A binder for this site faced a mixed chemical problem: the target, an HTH arsR-type domain-containing protein from the Patescibacteria group, presented nonpolar side chains interspersed with lysines and arginines. Burying nonpolar surface is generally favorable, whereas burying a charge is costly unless a polar partner replaces the lost water.

The target sequence was: MLMLKRCGVKIVDFMMTMGKFDRKDVESILDVSPATAKRLIQSLIKTRLIKQERMGSKDIFYMLNI

The starting design, an 80-residue minibinder with four helices, was: SSPSLKRKVLKKLRGSKRFNDIVESAMTDKSAKITNKAYKIAQKKVAALRAKSPNPPSEDEEEAMIDRIMDEELAAEAAA

Predicted complex (target, then binder):
């Protein structure tokens, strides 16, 4: 329960430092499975809080949608 | 967009109940079965591509392929 309360804070703090993140970053930050990380990312995209961005044909990243 | 605007928005999100509720809901959502299925399919497809390629993809390339394939599988599930 206390871990869940800080998950959003951890994501925000990562973005403040790094500016962007990928699915592997979410797995590491929150200690979650790839499926859980993907589900979180999709929820944040669906609510338009973050957007997906591509660097070349091979890299997918997410960042604040502003 | 400017770095100061991004930081201001991020500080607001950090304290937002709505944002934190969205994250917590996603962490506890019971629909992981569909997302786990998509991940396993993506792993199998990437493994098949790797086995056929004389020039195997890098780890970063494989992760991007996995994400792309997961998006495709989840979209197909939503359409079904």

All structures and outcomes here came from computation, not from experiment. Each round added mutations to the best design so far, called the baseline, and only improvements were carried forward.

In round 1, the binder was altered by K6Q/E61D, and its predicted grip stayed about the same. In helix 1, Q6 kept the lysine's contact with target I66, added L64 and hydrogen-bonded to the backbone of target G19. In helix 4, the shorter D61 preserved a salt bridge to target K58 but no longer rested against it. Gains and losses may have cancelled, and the baseline stood.

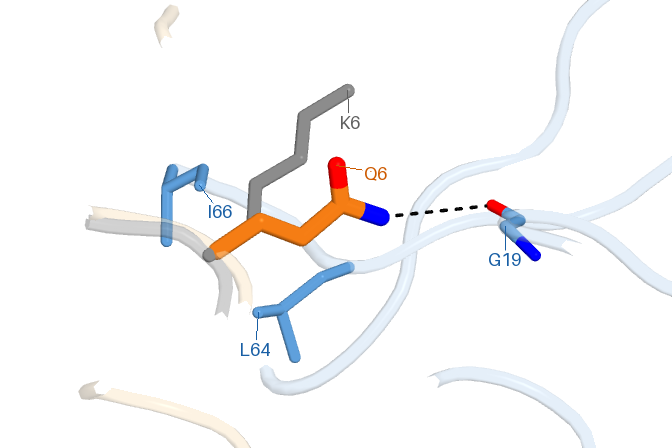
K6Q is shown with target G19, L64 and I66, with the old side chain gray, the new one orange and target residues blue. Each close-up shows one of several predicted models, with close polar atoms joined by dashes; the text follows the consensus of the predictions, so the two can differ.

Round 2, L10M/D71E, was predicted to destabilize the complex. L10, in helix 1, lay against a nonpolar patch of target V12, M15, M16 and L64, and the more flexible methionine lost V12. In helix 4, E71 exchanged the aspartate's bonds to target K38 and Q52 for a salt bridge to K46. Either mutation could have been responsible.

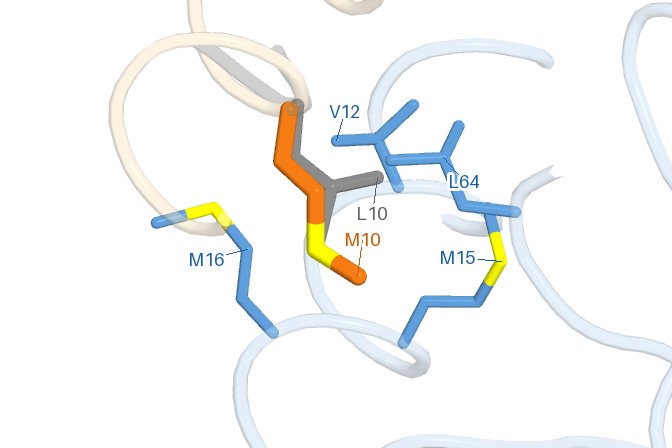
L10M is shown with target V12, M15, M16 and L64.

The modeled complex in round 3 suggested that L10F/E63P loosened binding. Phenylalanine reached the same target residues as leucine. In helix 4, P63 replaced a salt bridge to target R23 with a backbone hydrogen bond. The lost charge or proline's strain on a helix could explain the result, although the larger ring could not be cleared of blame.

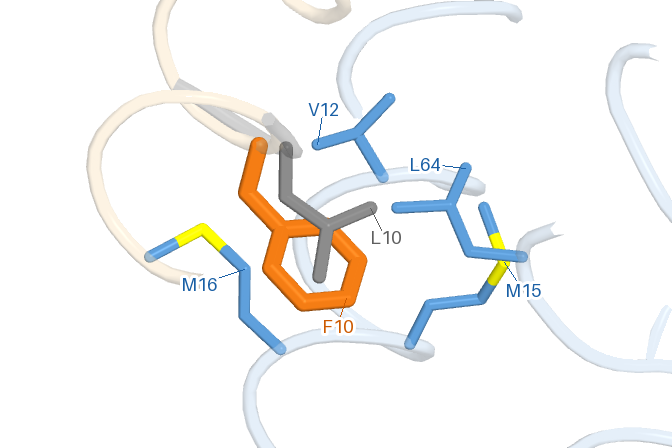
L10F is shown with target V12, M15, M16 and L64.

Round 4 altered the binder by A26L/D60A, which tightened its predicted grip. In helix 2, A26 had touched target L40 and made a backbone hydrogen bond to R39. Leucine lost that bond but lay against both residues, plausibly using the arginine's hydrocarbon stem as nonpolar surface, while binder S31 gained a hydrogen bond to R39. In helix 4, D60 had only grazed target K58 and D59, and alanine made no lasting contact. Their separate effects were unknown, and both mutations entered the baseline.

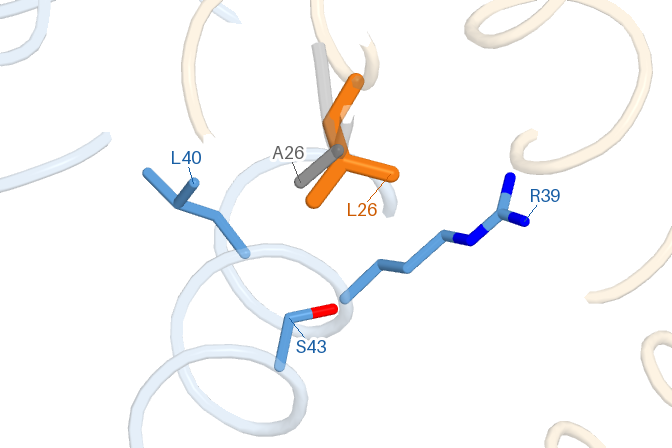
A26L is shown with target R39, L40 and S43.

The computed outcome of M27Y/D71Q, in round 5, was a strongly destabilized complex. M27, in helix 2, had nestled against target C7, L30 and V32, whereas D71 by now only brushed target K46. The variant could not be placed reliably, so its contacts were unknown. A rigid tyrosine may have fitted poorly where methionine could bend.

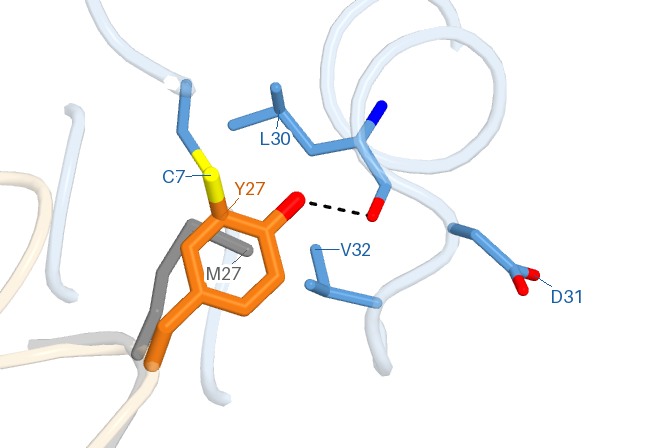
M27Y is shown with target C7, L30, D31 and V32.

In round 6, modeling suggested that M27L/T35N loosened binding relative to the baseline. L27 retained target C7 and L30 but traded V32 for L4. In helix 3, N35 still touched target A35 and R39, but the threonine's hydrogen bond to R39 disappeared. Binder L26 and S31 also lost their hold on that arginine, which new contacts from helix 4 apparently did not offset.

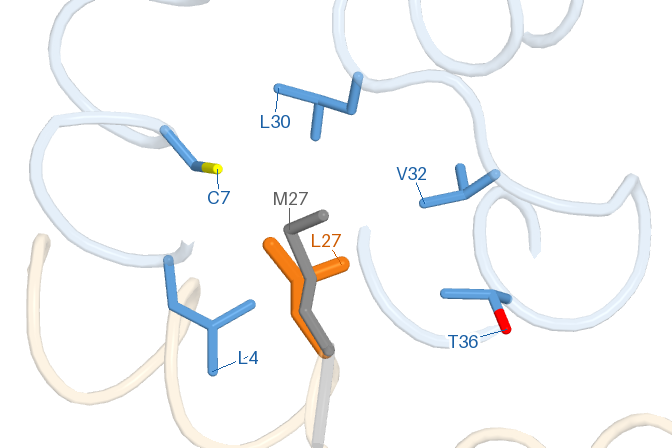
M27L is shown with target L4, C7, L30, V32 and T36.

Round 7 introduced L10Y/A32H, and the binder's predicted grip loosened. Y10 kept the leucine's partners and hydrogen-bonded to the backbone of target M15. In helix 3, where alanine had scarcely reached target T36, H32 hydrogen-bonded to it and touched V32. These gains did not explain the decline, though binder V9 and K11 did lose contact with target I66 and M16, respectively.

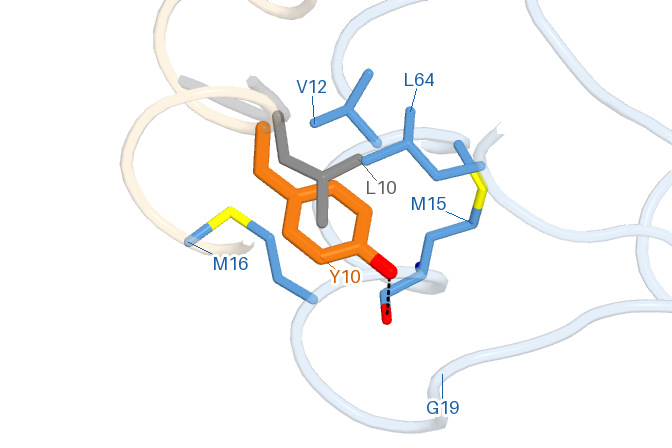
L10Y is shown with target V12, M15, M16, G19 and L64.

In round 8, L10N/R14M was predicted to destabilize the complex severely. Both mutations lay in helix 1, where L10 had covered the nonpolar patch and R14 had leaned on target V9 and V12 while pairing with D13. No dependable arrangement emerged for the variant. Putting an amide on nonpolar surface and removing a salt bridge were both plausible costs.

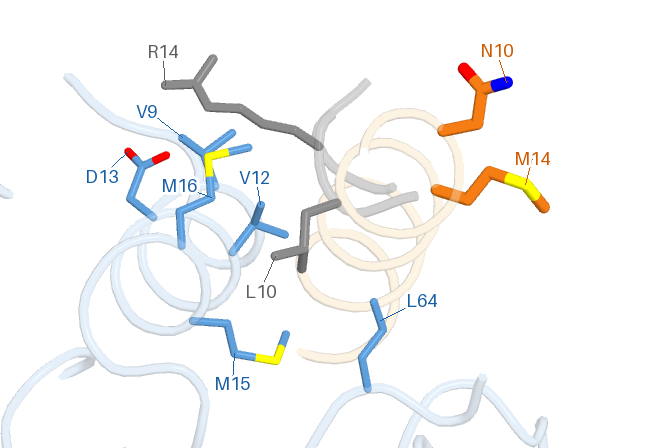
L10N/R14M is laid onto the earlier design's pose, with target V9, V12, D13, M15, M16 and L64.

The model for round 9 suggested that L10M/E63Q greatly loosened binding. In the baseline, L10 had covered its patch and E63 had formed salt bridges to target R23 and K38, which neutral glutamine cannot make. The variant's position was too uncertain to read contacts from. L10M had now appeared in two setbacks, but never alone.

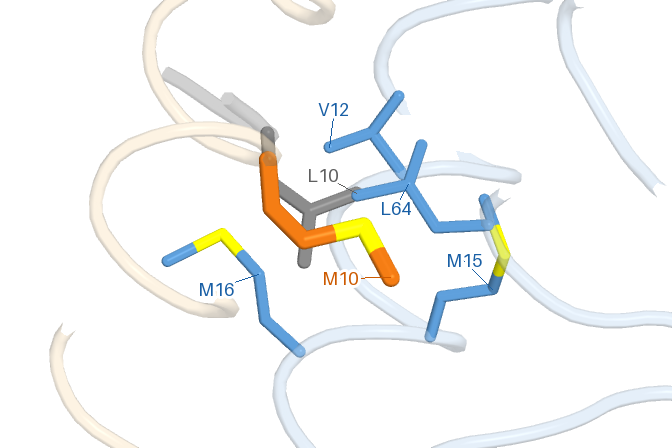
L10M is shown with target V12, M15, M16 and L64.

In round 10, the binder received M27P/L74V, and its expected grip became far weaker. M27 had contacted target C7, L30 and V32, and L74, in helix 4, had rested on target R39. The model gave no trustworthy placement afterward. Both replacements had less reach, and proline may also have distorted helix 2.

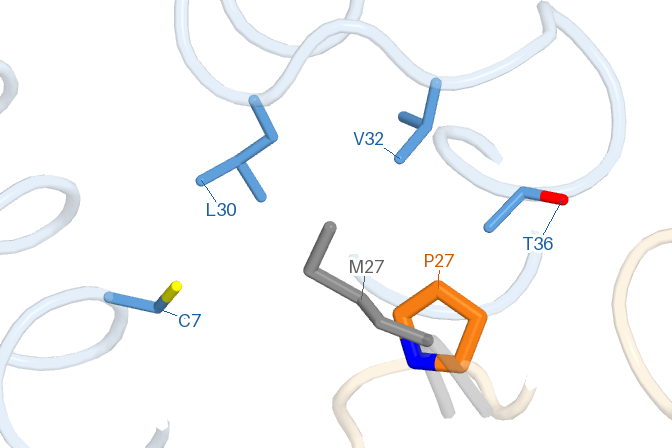
M27P is shown with target C7, L30, V32 and T36.

The predicted outcome of round 11, M27E/L74M, was a much less stable complex. The same baseline contacts were at stake, and again the new ones could not be established. Glutamate resembles methionine in length, but burying its charge against target C7, L30 and V32 would probably be expensive. The share due to L74M remained unknown.

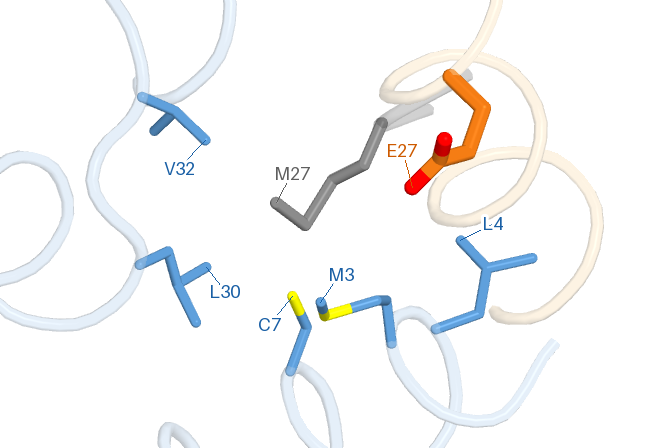
M27E is shown with target M3, L4, C7, L30 and V32.

Modeling in round 12 suggested that V23I/N36Y loosened binding sharply. V23, in helix 2, had sat against target C7, G8 and L40, and N36, in helix 3, had hydrogen-bonded to target S33. Both mutations added bulk, so crowding was a possible cause, but there was no reliable structure to confirm it.

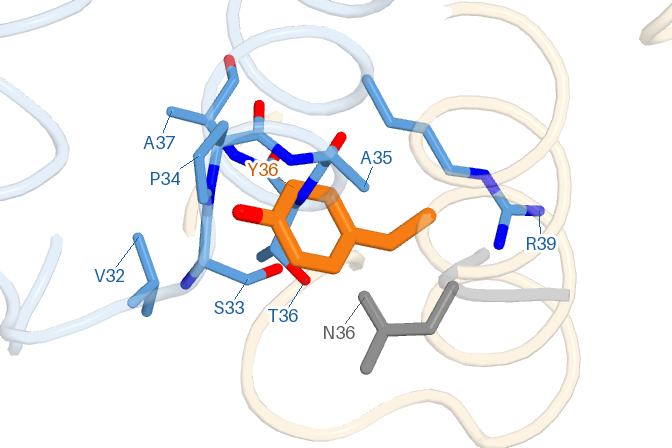
N36Y is laid onto the earlier design's pose, with target V32, S33, P34, A35, T36, A37 and R39.

Round 13 changed the binder by A48K/A64E, tightening its predicted grip. Position 48, in helix 3, had no persistent target contact before or after, and position 64, in helix 4, went from none to a glancing approach to target R54. Elsewhere, binder N20 gained contact with target R6, and binder E24 hydrogen-bonded to the backbone of target C7. The mutated residues' own contacts did not explain the gain, which may have been indirect. Both mutations joined the baseline.

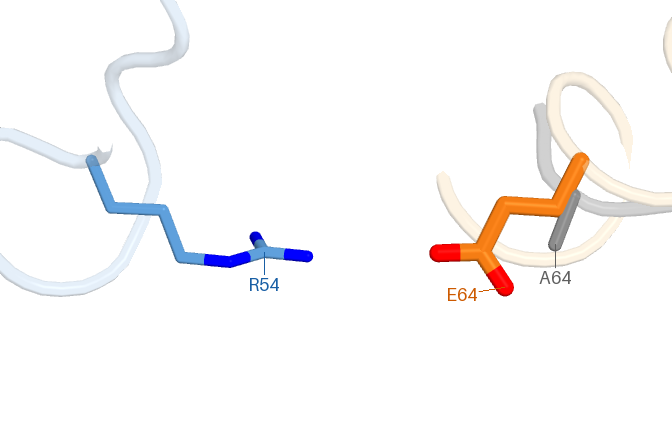
A64E is shown with target R54.

In round 14, K6L/S31E was computed to destabilize the complex greatly. Binder position 6 shifted from target I66 to L64. In helix 3, E31 replaced the serine's hydrogen bond to target R39 with a salt bridge, while the contacts just gained by binder N20 and E24 vanished. The charge pair looked attractive, but accommodating the longer side chain may have disturbed the fit.

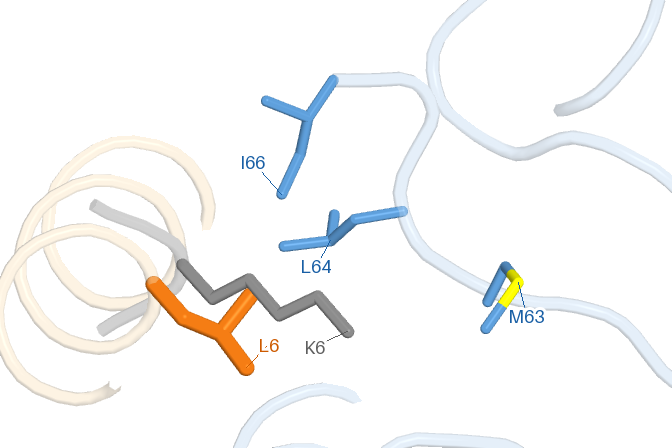
K6L is shown with target M63, L64 and I66.

The modeled complex in round 15 suggested that A32Q/N36E tightened binding. In helix 3, Q32 settled against target T36, which alanine had only skimmed, and E36 preserved the asparagine's hydrogen bond to target S33. Better packing or added negative charge near a basic target could have helped. The pair was carried into the baseline.

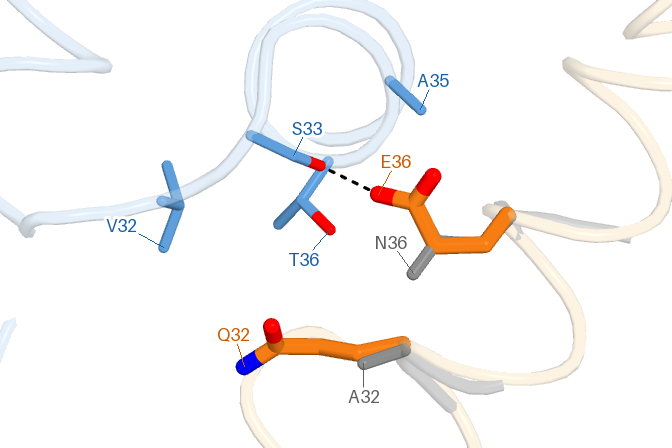
A32Q/N36E is shown with target V32, S33, A35 and T36.

In round 16, the binder was altered by S31G/T35D, and its predicted grip weakened greatly. S31 had held target R39 through side-chain and backbone hydrogen bonds, whereas glycine hardly reached it. D35 turned the threonine's hydrogen bond to R39 into a salt bridge and also bonded to target T36, but helix 2 lost contacts with target L30, L44 and T47. Glycine's flexibility may have unsettled helix 3.

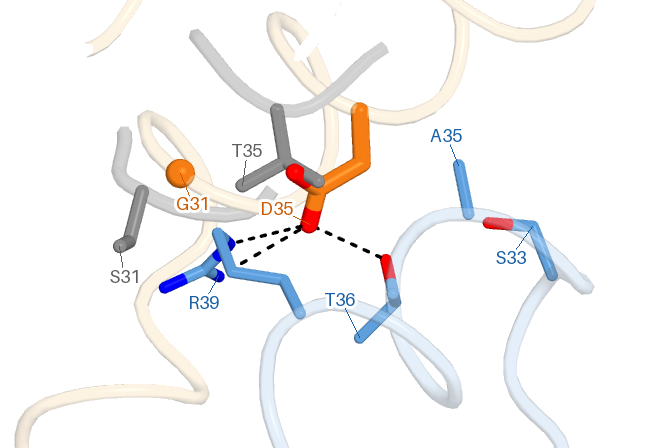
S31G/T35D is shown with target S33, A35, T36 and R39.

Round 17, E59P/D71E, was predicted to leave the complex about as stable as before. In helix 4, P59 lightly brushed target S57, where glutamate had made no regular contact. E71 kept the aspartate's salt bridge to target K46 and added contact with Q42. The chemistry was largely conserved, and neither mutation was retained.

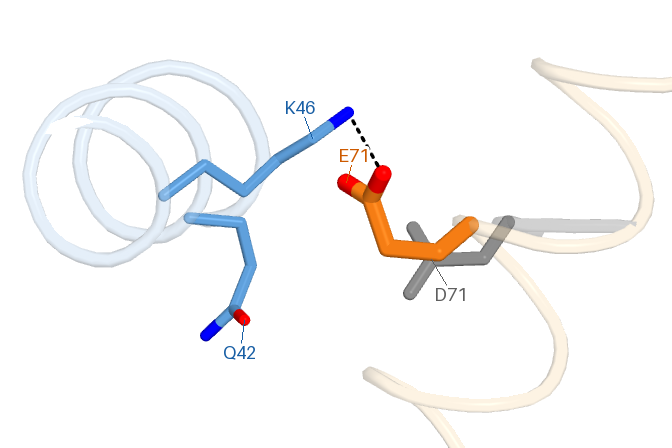
D71E is shown with target Q42 and K46.

In round 18, the model suggested that S31G/D71E made binding far looser than the baseline's. E71 again preserved the salt bridge to target K46, while G31 again gave up the hydrogen bonds to target R39. Because D71E had been tolerated on this same baseline, albeit alongside E59P, S31G was the likelier cause.

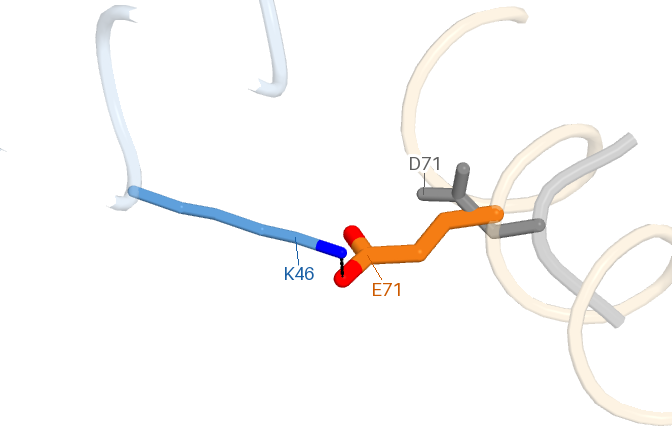
D71E is shown with target K46.

The best design overall came from round 15 and carried A26L/A32Q/N36E/A48K/D60A/A64E. It was predicted to bind far better than the starting design, with a well-defined modeled interface. Its sequence was: SSPSLKRKVLKKLRGSKRFNDIVESLMTDKSQKITEKAYKIAQKKVAKLRAKSPNPPSEAEEEEMIDRIMDEELAAEAAA

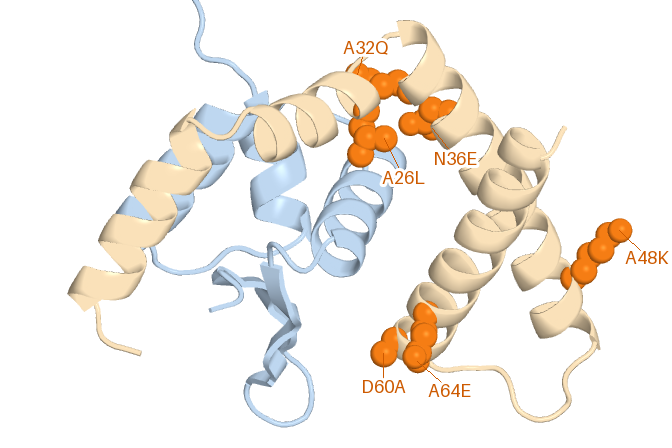
The final complex is shown with the target pale blue, the binder pale orange and side chains that differ from the start as orange spheres.

Taken together, the predictions favored nonpolar packing bordered by well-placed polar groups. On helix 1, they favored leucine at 10 against target V12, M15, M16 and L64, with R14 paired to target D13. On helix 2, F19 and V23 covered the surface around target G8, L26 lay against target R39 and L40, and flexible M27 fitted target C7, L30 and V32. On helix 3, the favored arrangement had small hydroxyl side chains at 31 and 35 bonding to target R39, with Q32 against target T36 and E36 bonding to target S33. Acidic residues at binder positions 63, 67 and 71 met target K38 and K46, with either aspartate or glutamate tolerated at 71.

The predictions disfavored variants that replaced binder L10 or M27, put glycine or glutamate at 31, removed the charge at 63, or enlarged 23 and 36 together. Because mutations always came in pairs, these preferences remained inferences, best supported where different variants agreed. An added hydrogen bond or salt bridge was not enough to ensure better predicted binding when existing contacts were lost along the way.